The starting design was an 81-residue minibinder with two helices joined by an acidic loop, and it had no reliably predicted placement on its target, an anti-sigma factor antagonist from Succinivibrionaceae. All structures and outcomes here were computed, and none came from an assay.

Target sequence: MQVTTSKLENKTLFAIDGRIDATTAPQLENTMLGKTQEASEAVLVDFSNVEYISSAGLRTMLKLAKLCNSKKLALRLFGLKPNVLEVFKVSGFSGIIKINADLNEALSSL

Starting binder: SSSASEAELLRQIMELRDMLQKLFKKMMKADADNNNDEEGDEKEDEDEDEDEEELDEMLDEALDTFDGLLSRFFRLRARRQ

Structure prediction before any mutation:
């Protein structure tokens, strides 16, 4: 599992590649929470290369959502594959965290 | 009886989902509301600290259970050919 951080104008973009589980979630969490401290306007998370997410991954996304909310940053996830999107929908995360089909939709929702 | 088992599993998932949504909303509201006060940010939130810690524990337990239920649910939905 790898996570890449980049800037898109005034927004921070995380691109996640691989599986998000109890083994990989701590590193993902440290990277995203750390970089979000420097973020402004919005945080965007690209899930297009995420193959699997477990409960540890959901908790990591909730922690990111809490941080973004406390800093008044918009948070958008996009590119979720059907199996990963199903986990978010069944867990109720889709009612709390805004999920878009792709980057363009996420940017338009800001 | 097997169809009853699928219906019961779905019911358990939906109940846990409702609880998870309530927990998520409480956690987001606790941070987002920032003490919905007109005077500002000087208010101490010791009860909010206790609530946040309790919510974290409940969330951990709920998510562990949910992951197990999700795995069983998707296994049951898989078609055999």
């Amino acid at each position: 599992m790898q996570v890449t951080t980049s800037k898109l104008e005034n927004k921070t973009l995380f691109a996640i590649d691989g599986r998000i589980d109890a083994t990989t979630a701590p590193q993902l969490e440290n990277t995203m929470l750390g970089k979000t401290q420097e973020a402004s306007e919005a945080v965007l998370v690209d899930f297009s290369n995420v193959e699997y997410i477990s409960s540890a991954g959901l908790r990591t996304m909730l922690k990111l959502a809490k941080l973004c909310n406390s800093k008044k940053l918009a948070l958008r996830l996009f590119g979720l594959k059907p199996n990963v999107l199903e986990v978010f929908k069944v867990s109720g995360f889709s009612g709390i965290i805004k999920i878009n089909a792709d980057l363009n939709e996420a940017l338009s929702s800001l | 009886s097997s169809s009853a088992s699928e219906a019961e599993l779905l019911r358990q998932i939906m109940e846990l989902r409702d609880m998870l949504q309530k927990l998520f909303k409480k956690m987001m509201k606790a941070d987002a509301d920032n003490n919905n006060d007109e005077e500002g940010d000087e208010k101490e939130d010791e009860d909010e600290d206790e609530d946040e810690e309790e919510l974290d524990e409940m969330l951990d337990e709920a998510l562990d259970t949910f992951d197990g239920l999700l795995s069983r649910f998707f296994r049951l939905r898989a078609r055999r050919q």

Every mutation was made in the binder. Each mutant was built on and compared with the reference, the best design up to that point, which stayed in place unless a replacement is noted.

The first mutant combined R17P in helix 1 with D56E and L63Y in helix 2, none of which had known target contacts. Predicted binding suffered. The binder still had no dependable pose, and proline may have disrupted helix 1.

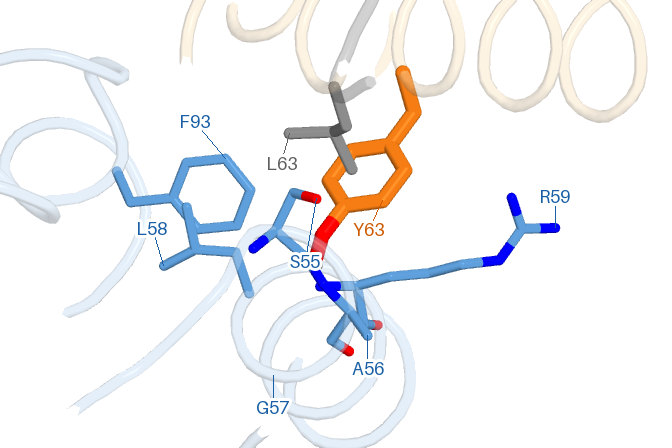
L63Y near target S55, L58, R59 and F93, with the old side chain gray, the new one orange and target residues blue. Here and below, any dashes link polar atoms that lie close in one sampled model; the description keeps to bonds found in a majority of the models.

I13W and F24N in helix 1 came with A32Y in the loop, again at positions without established partners. The predicted outcome was a loss of affinity. Placement remained uncertain, so contacts could not explain the loss.

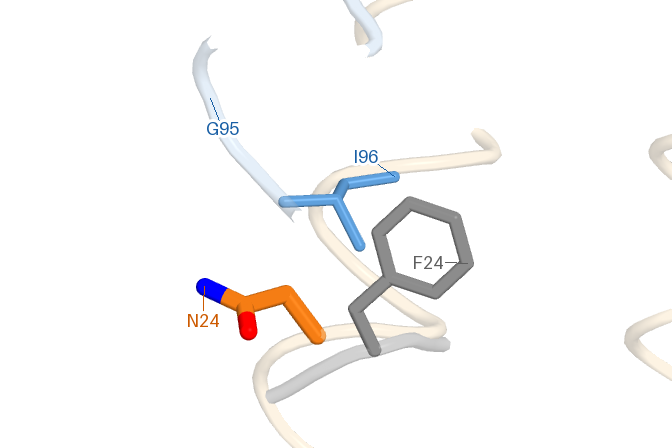
F24N with target G95 and I96, the old binder overlaid on the new pose.

Q21L and D60I put a hydrophobic side chain on each helix, replacing polar residues with no assignable contacts. For modelled binding, the pair was about neutral. The added nonpolar surface did not settle the binder anywhere.

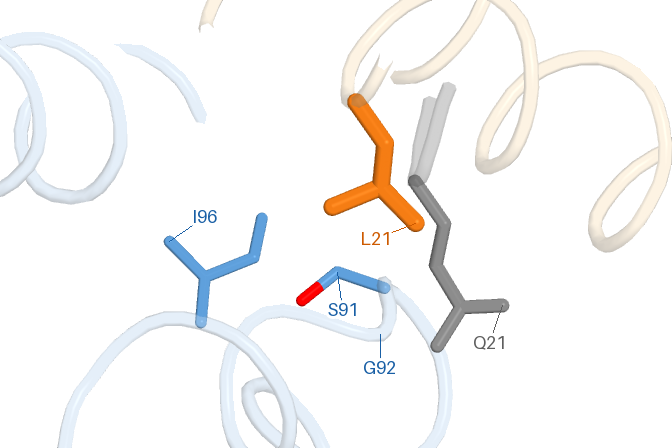
Q21L with target S91, G92 and I96.

L20F in helix 1 and D67P in helix 2 also changed residues whose partners were unknown. Against the reference, they were predicted to leave a poorer binder. No clear pose emerged, and proline, lacking a backbone NH, probably suited the helix badly.

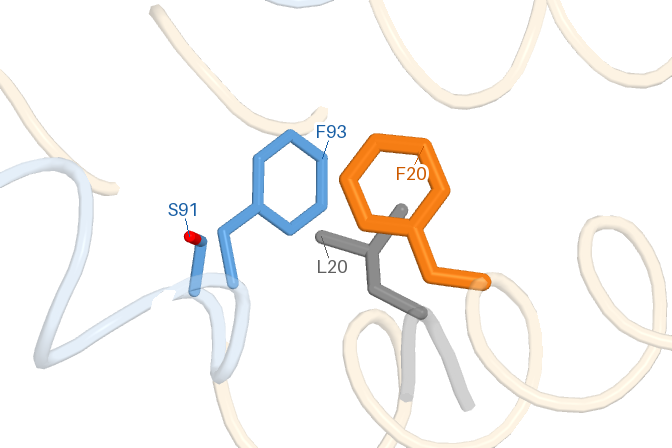
L20F with target S91 and F93.

M27Y alone changed a methionine late in helix 1 that had no defined contacts. Predicted binding improved, and this mutant became the reference. The binder now had a credible pose, with Y27 lying against target L62, K63 and K66 and making a backbone hydrogen bond to K66. A broad ring probably suited this patch of leucine and long lysine stems.

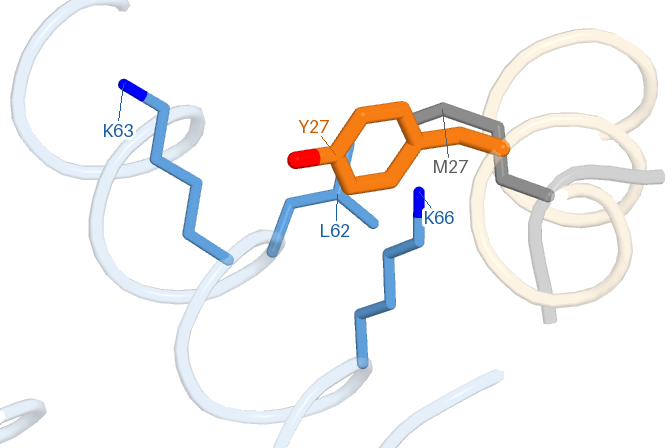
M27Y with target L62, K63 and K66.

F66D, D67Q and L70I altered helix 2. F66 had rested on target L58, V90 and S91, D67 had hydrogen-bonded to the backbone of target S55, and L70 had touched target V87. The calculation gave a large loss of affinity. The pose became unreliable, plausibly because aspartate put a charge on a nonpolar patch, though no mutation was isolated.

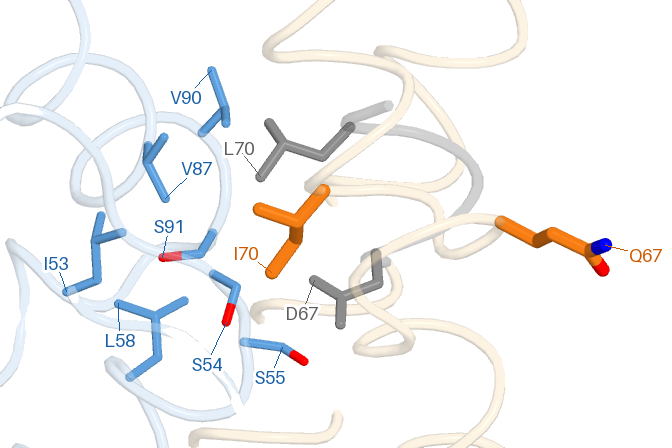
L70I and D67Q with target S55, L58, V87 and V90, the mutant overlaid on the earlier pose.

Y27Q, L63T and F66S came next. Y27 had covered target L62, K63 and K66, L63 had met target S55 and R59, and F66 had met target L58, V90 and S91. The set was strongly detrimental to predicted binding. No trustworthy placement remained, suggesting that smaller polar residues could not replace this much packing surface.

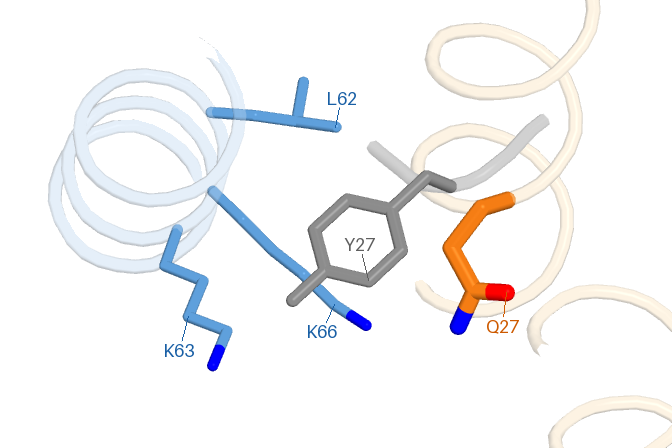
Y27Q with target L62, K63 and K66, the mutant overlaid on the earlier pose.

M28L and F74R changed one residue in each helix. M28 had lain against target L62, A65, K66 and N69, while F74 had only grazed target V87. The pair was predicted to make a far better binder, which became the reference. L28 traded target N69 for the hydrophobic I96, and R74 formed a salt bridge with target E86 and a hydrogen bond to the backbone of target N83. Binder F66 lost touch with target L58. Both new side chains seemed well matched to their surroundings, but their contributions could not be separated.

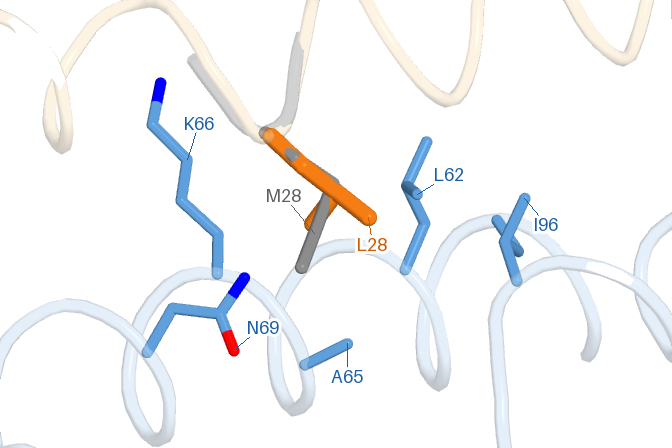
M28L with target L62, A65, K66, N69 and I96.

F24Q was paired with D67L. F24 had sat on target L62, F93 and I96, and D67 had hydrogen-bonded to target S55, including its backbone. Modelled binding suffered badly. Q24 reached the backbone of target S91 but left L62, while L67 touched target S55 without hydrogen bonds. Binder R17 also lost its packing on target V90, S91 and G92. A polar residue on a hydrophobic patch and a hydrophobic one at a polar site probably outweighed the packing gained elsewhere.

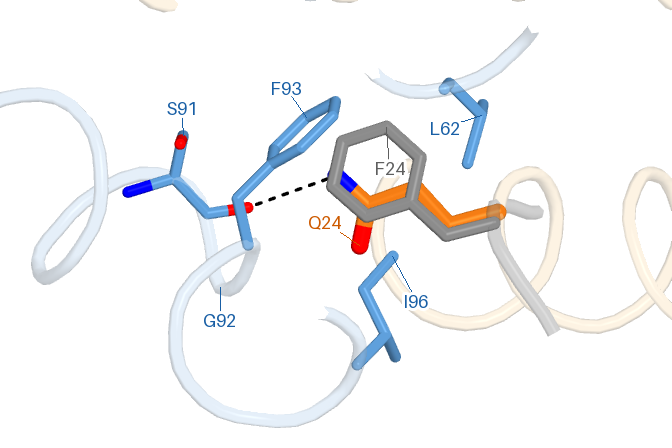
F24Q with target L62, S91, G92, F93 and I96.

R77Y alone replaced an arginine near the end of helix 2 that had formed a salt bridge with target E86. The predicted result was a steep drop in affinity. Y77 found no lasting partner, and binder R74 shifted from target N83 and E86 to target Y52. The positive charge at 77 apparently helped hold this end in place.

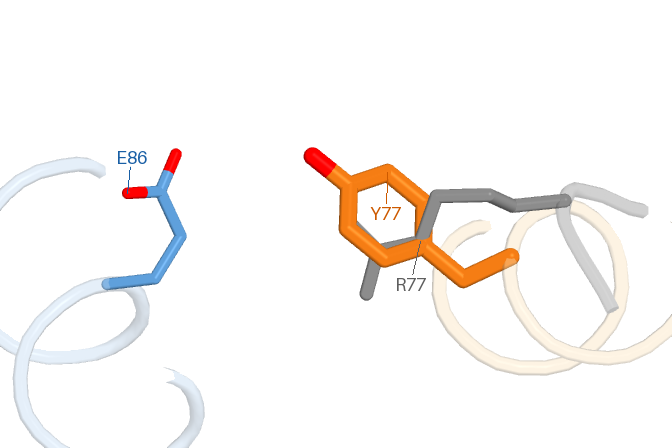
R77Y with target E86, the old binder overlaid on the new pose.

R17Y, Y27R and E52M were combined. R17 had hydrogen-bonded to the backbone of target K89 and lain along V90, S91 and G92. Y27 had covered target L62, K63 and K66, and E52 had paired with that K66. For computed binding, the combination was very harmful. The pose was no longer dependable, perhaps because it placed a positive charge near target lysines while removing a negative one.

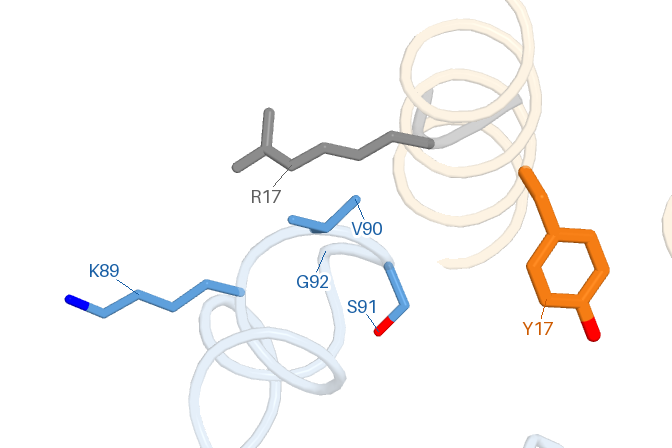
R17Y with target K89, V90, S91 and G92, the mutant overlaid on the earlier pose.

F24L, L63S and D64Q followed. F24 had contacted target L62, F93 and I96, L63 had lain against target S55, L58 and R59, and D64 had brushed target S55. Against the reference, a much poorer binder was predicted. Its placement was uncertain, and shrinking two hydrophobic side chains may have left too little packing.

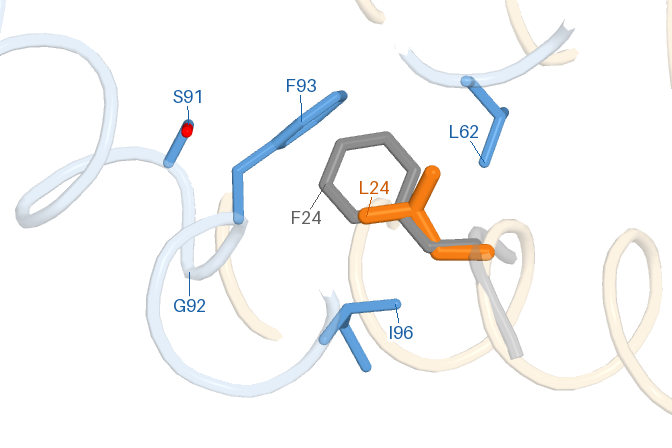
F24L with target L62, S91, G92, F93 and I96.

R17K, Y27R and D60E were tried together. R17 had run along target K89 to G92, Y27 had rested on target L62, K63 and K66, and D60 had formed a salt bridge with target R59. Predicted binding fell sharply. K17 kept only target V90 and G92, E60 scarcely reached target R59, and R27 sat close to the like charge of target K66. That repulsion and the lost salt bridge were plausible causes.

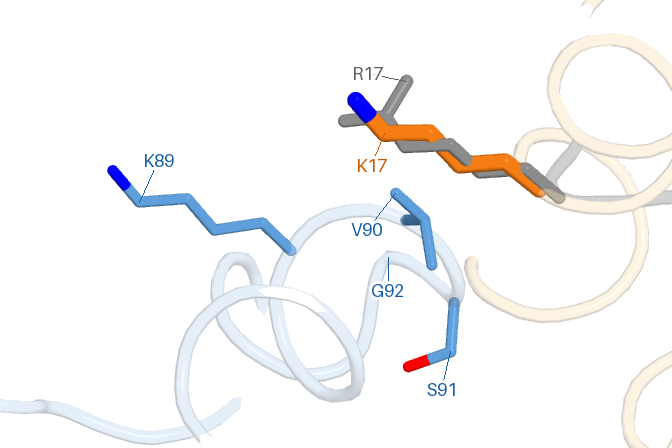
R17K with target K89, V90, S91 and G92.

L59I, D60Y and R74Y all fell in helix 2. L59 had touched target L62, D60 had paired with target R59, and R74 had engaged target N83 and E86. The computed outcome was a major loss of affinity. I59 kept its contact, Y60 leaned on target R59, and Y74 hydrogen-bonded to target E86. Neutral rings were probably poor substitutes for the two salt bridges.

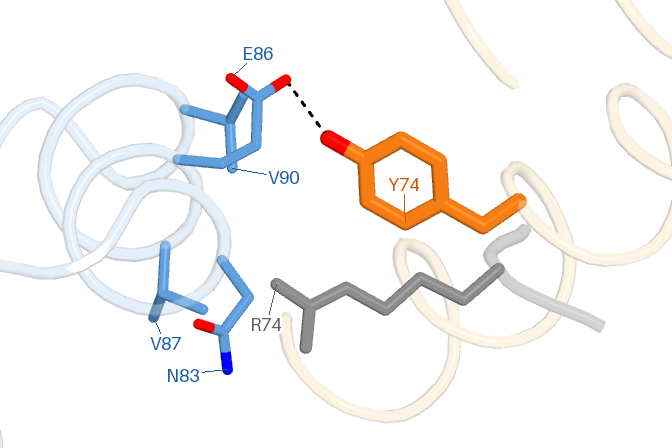
R74Y with target N83, E86, V87 and V90.

Q21N, L28K and F66L spanned both helices. Q21 had hydrogen-bonded to the backbone of target G92, L28 had nestled among target L62, A65, K66 and I96, and F66 had covered target V87, V90 and S91. The set was highly detrimental to modelled binding. No reliable pose survived, and lysine in a largely hydrophobic site beside target K66 was one likely cause.

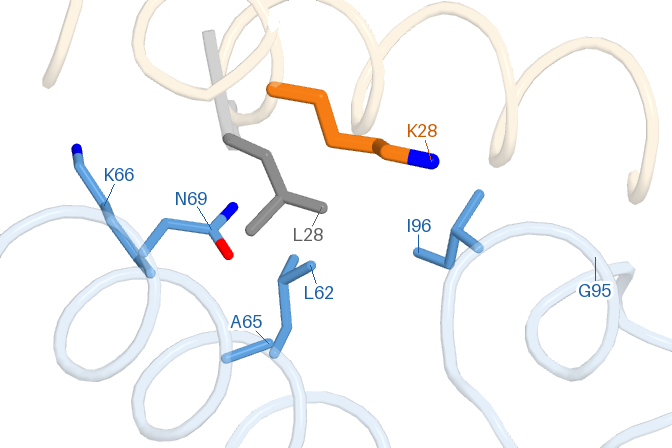
L28K with target L62, A65, K66 and I96, the mutant overlaid on the earlier pose.

R77I alone put a branched hydrophobic residue in place of the arginine paired with target E86. It was predicted to leave a far poorer binder. I77 made no persistent contact, and binder R74 lost its hydrogen bond to target N83. As with tyrosine, the missing charge was the simplest explanation.

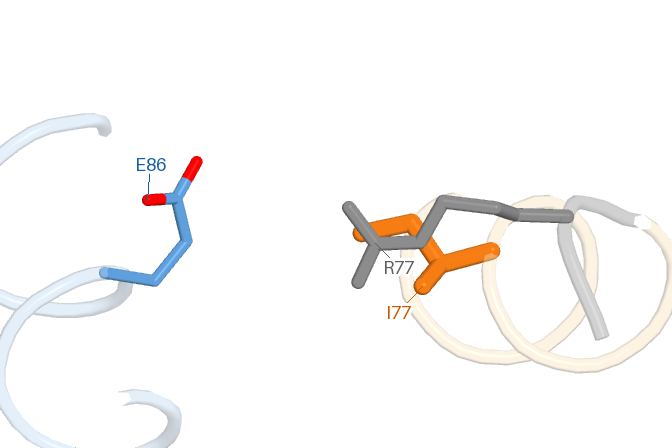
R77I with target E86.

R17K returned with D31G in the loop and D56M in helix 2. R17 had lain along target K89 to G92, while D31 and D56 had only skimmed target K66 and R59, respectively. Predicted binding improved, making this the new reference. K17 lost the bond to target K89 but still packed on V90, S91 and G92, and M56 settled against target R59 and K63. G31 had no steady partner, but binder Y27 and A30 gained backbone hydrogen bonds to target K66, as binder E52 exchanged its salt bridge there for packing. Methionine's packing and a more flexible loop may have helped. R17K had also appeared in a losing mutant, so its own effect was unclear.

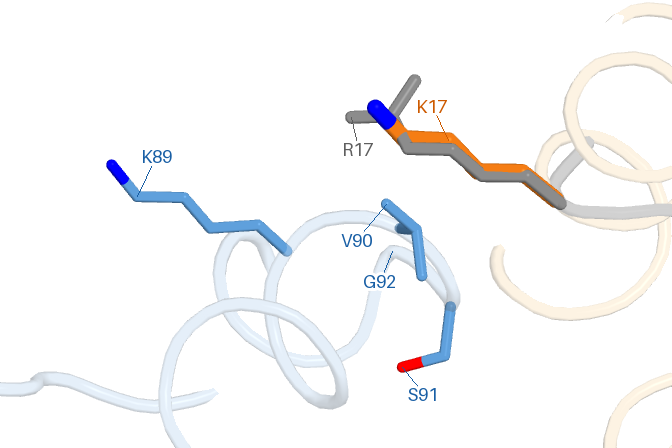
R17K with target K89, V90, S91 and G92.

N35A, E52L and D60S came next. Loop residue N35 had no regular partner, E52 had packed on target K66, and D60 had paired with target R59. The prediction was essentially no change in affinity. A35 stayed free, L52 kept the packing, and S60 hydrogen-bonded to target R59. Binder D64 took over the salt bridge, which may have compensated, although binder Q21 lost its bond to target G92.

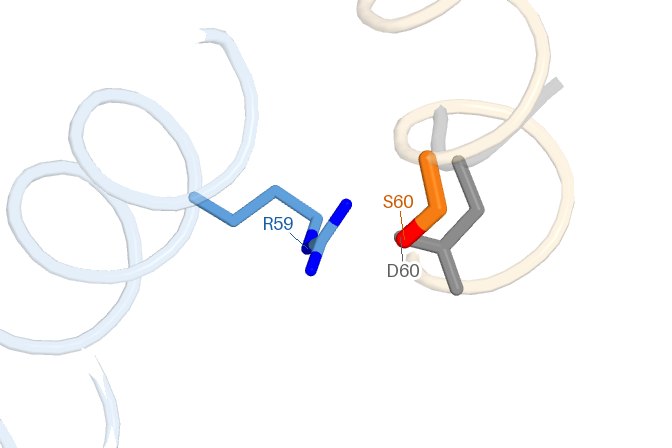
D60S with target R59.

K17V, L70S and R74K were combined. K17 had rested on target V90, S91 and G92, L70 had grazed target V87, and R74 had engaged target N83 and E86. For predicted binding, the set was severely detrimental. V17 hardly reached its partners, S70 and K74 had no stable contacts, and binder R77 lost target E86. Charge alone seemed insufficient at 74, where arginine offers more reach and hydrogen-bond donors, though the other mutations may have contributed.

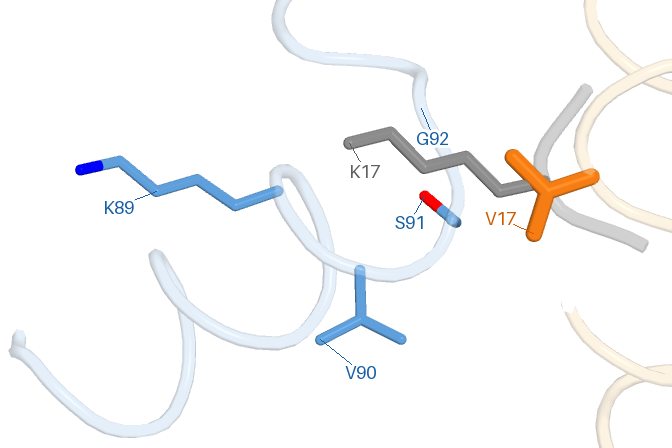
K17V with target K89, V90, S91 and G92.

The best design overall carried R17K, M27Y, M28L, D31G, D56M and F74R. It had a confidently modelled interface and was predicted to bind far better than the start.

Final binder: SSSASEAELLRQIMELKDMLQKLFKKYLKAGADNNNDEEGDEKEDEDEDEDEEELMEMLDEALDTFDGLLSRFRRLRARRQ

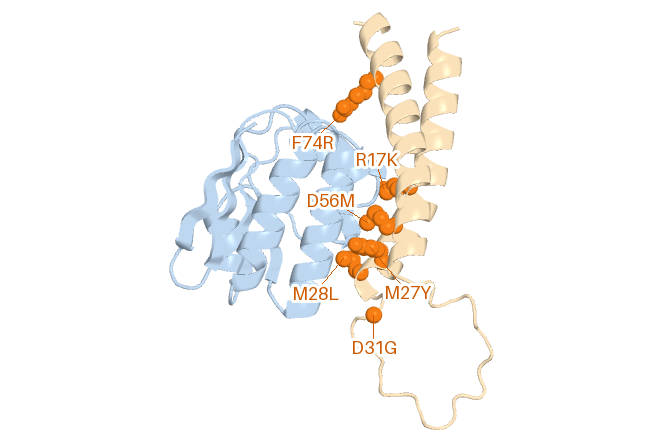
The final complex, with the target pale blue, the binder pale orange and side chains that differ from the start as orange spheres.

For this target, the predictions favored a hydrophobic center with polar anchors around it. Binder F24, Y27 and L28 covered the patch around target L62, K66, F93 and I96, while binder L63 met target S55 and binder F66 met target V90 and S91. Around them, the favored residues were a long basic side chain at 17, Q21 at the backbone of target G92, M56 against target R59 and K63, an acid within reach of target R59, and D67 hydrogen-bonded to target S55. Arginines at 74 and 77 paired with target E86.

The clearest single-mutation evidence supported tyrosine at 27 and arginine at 77, with the rest inferred from combined mutations. The predictions argued against smaller or polar residues in the hydrophobic center, positive charge at 27 or 28 beside target K66, proline within the helices, and replacing either arginine facing target E86.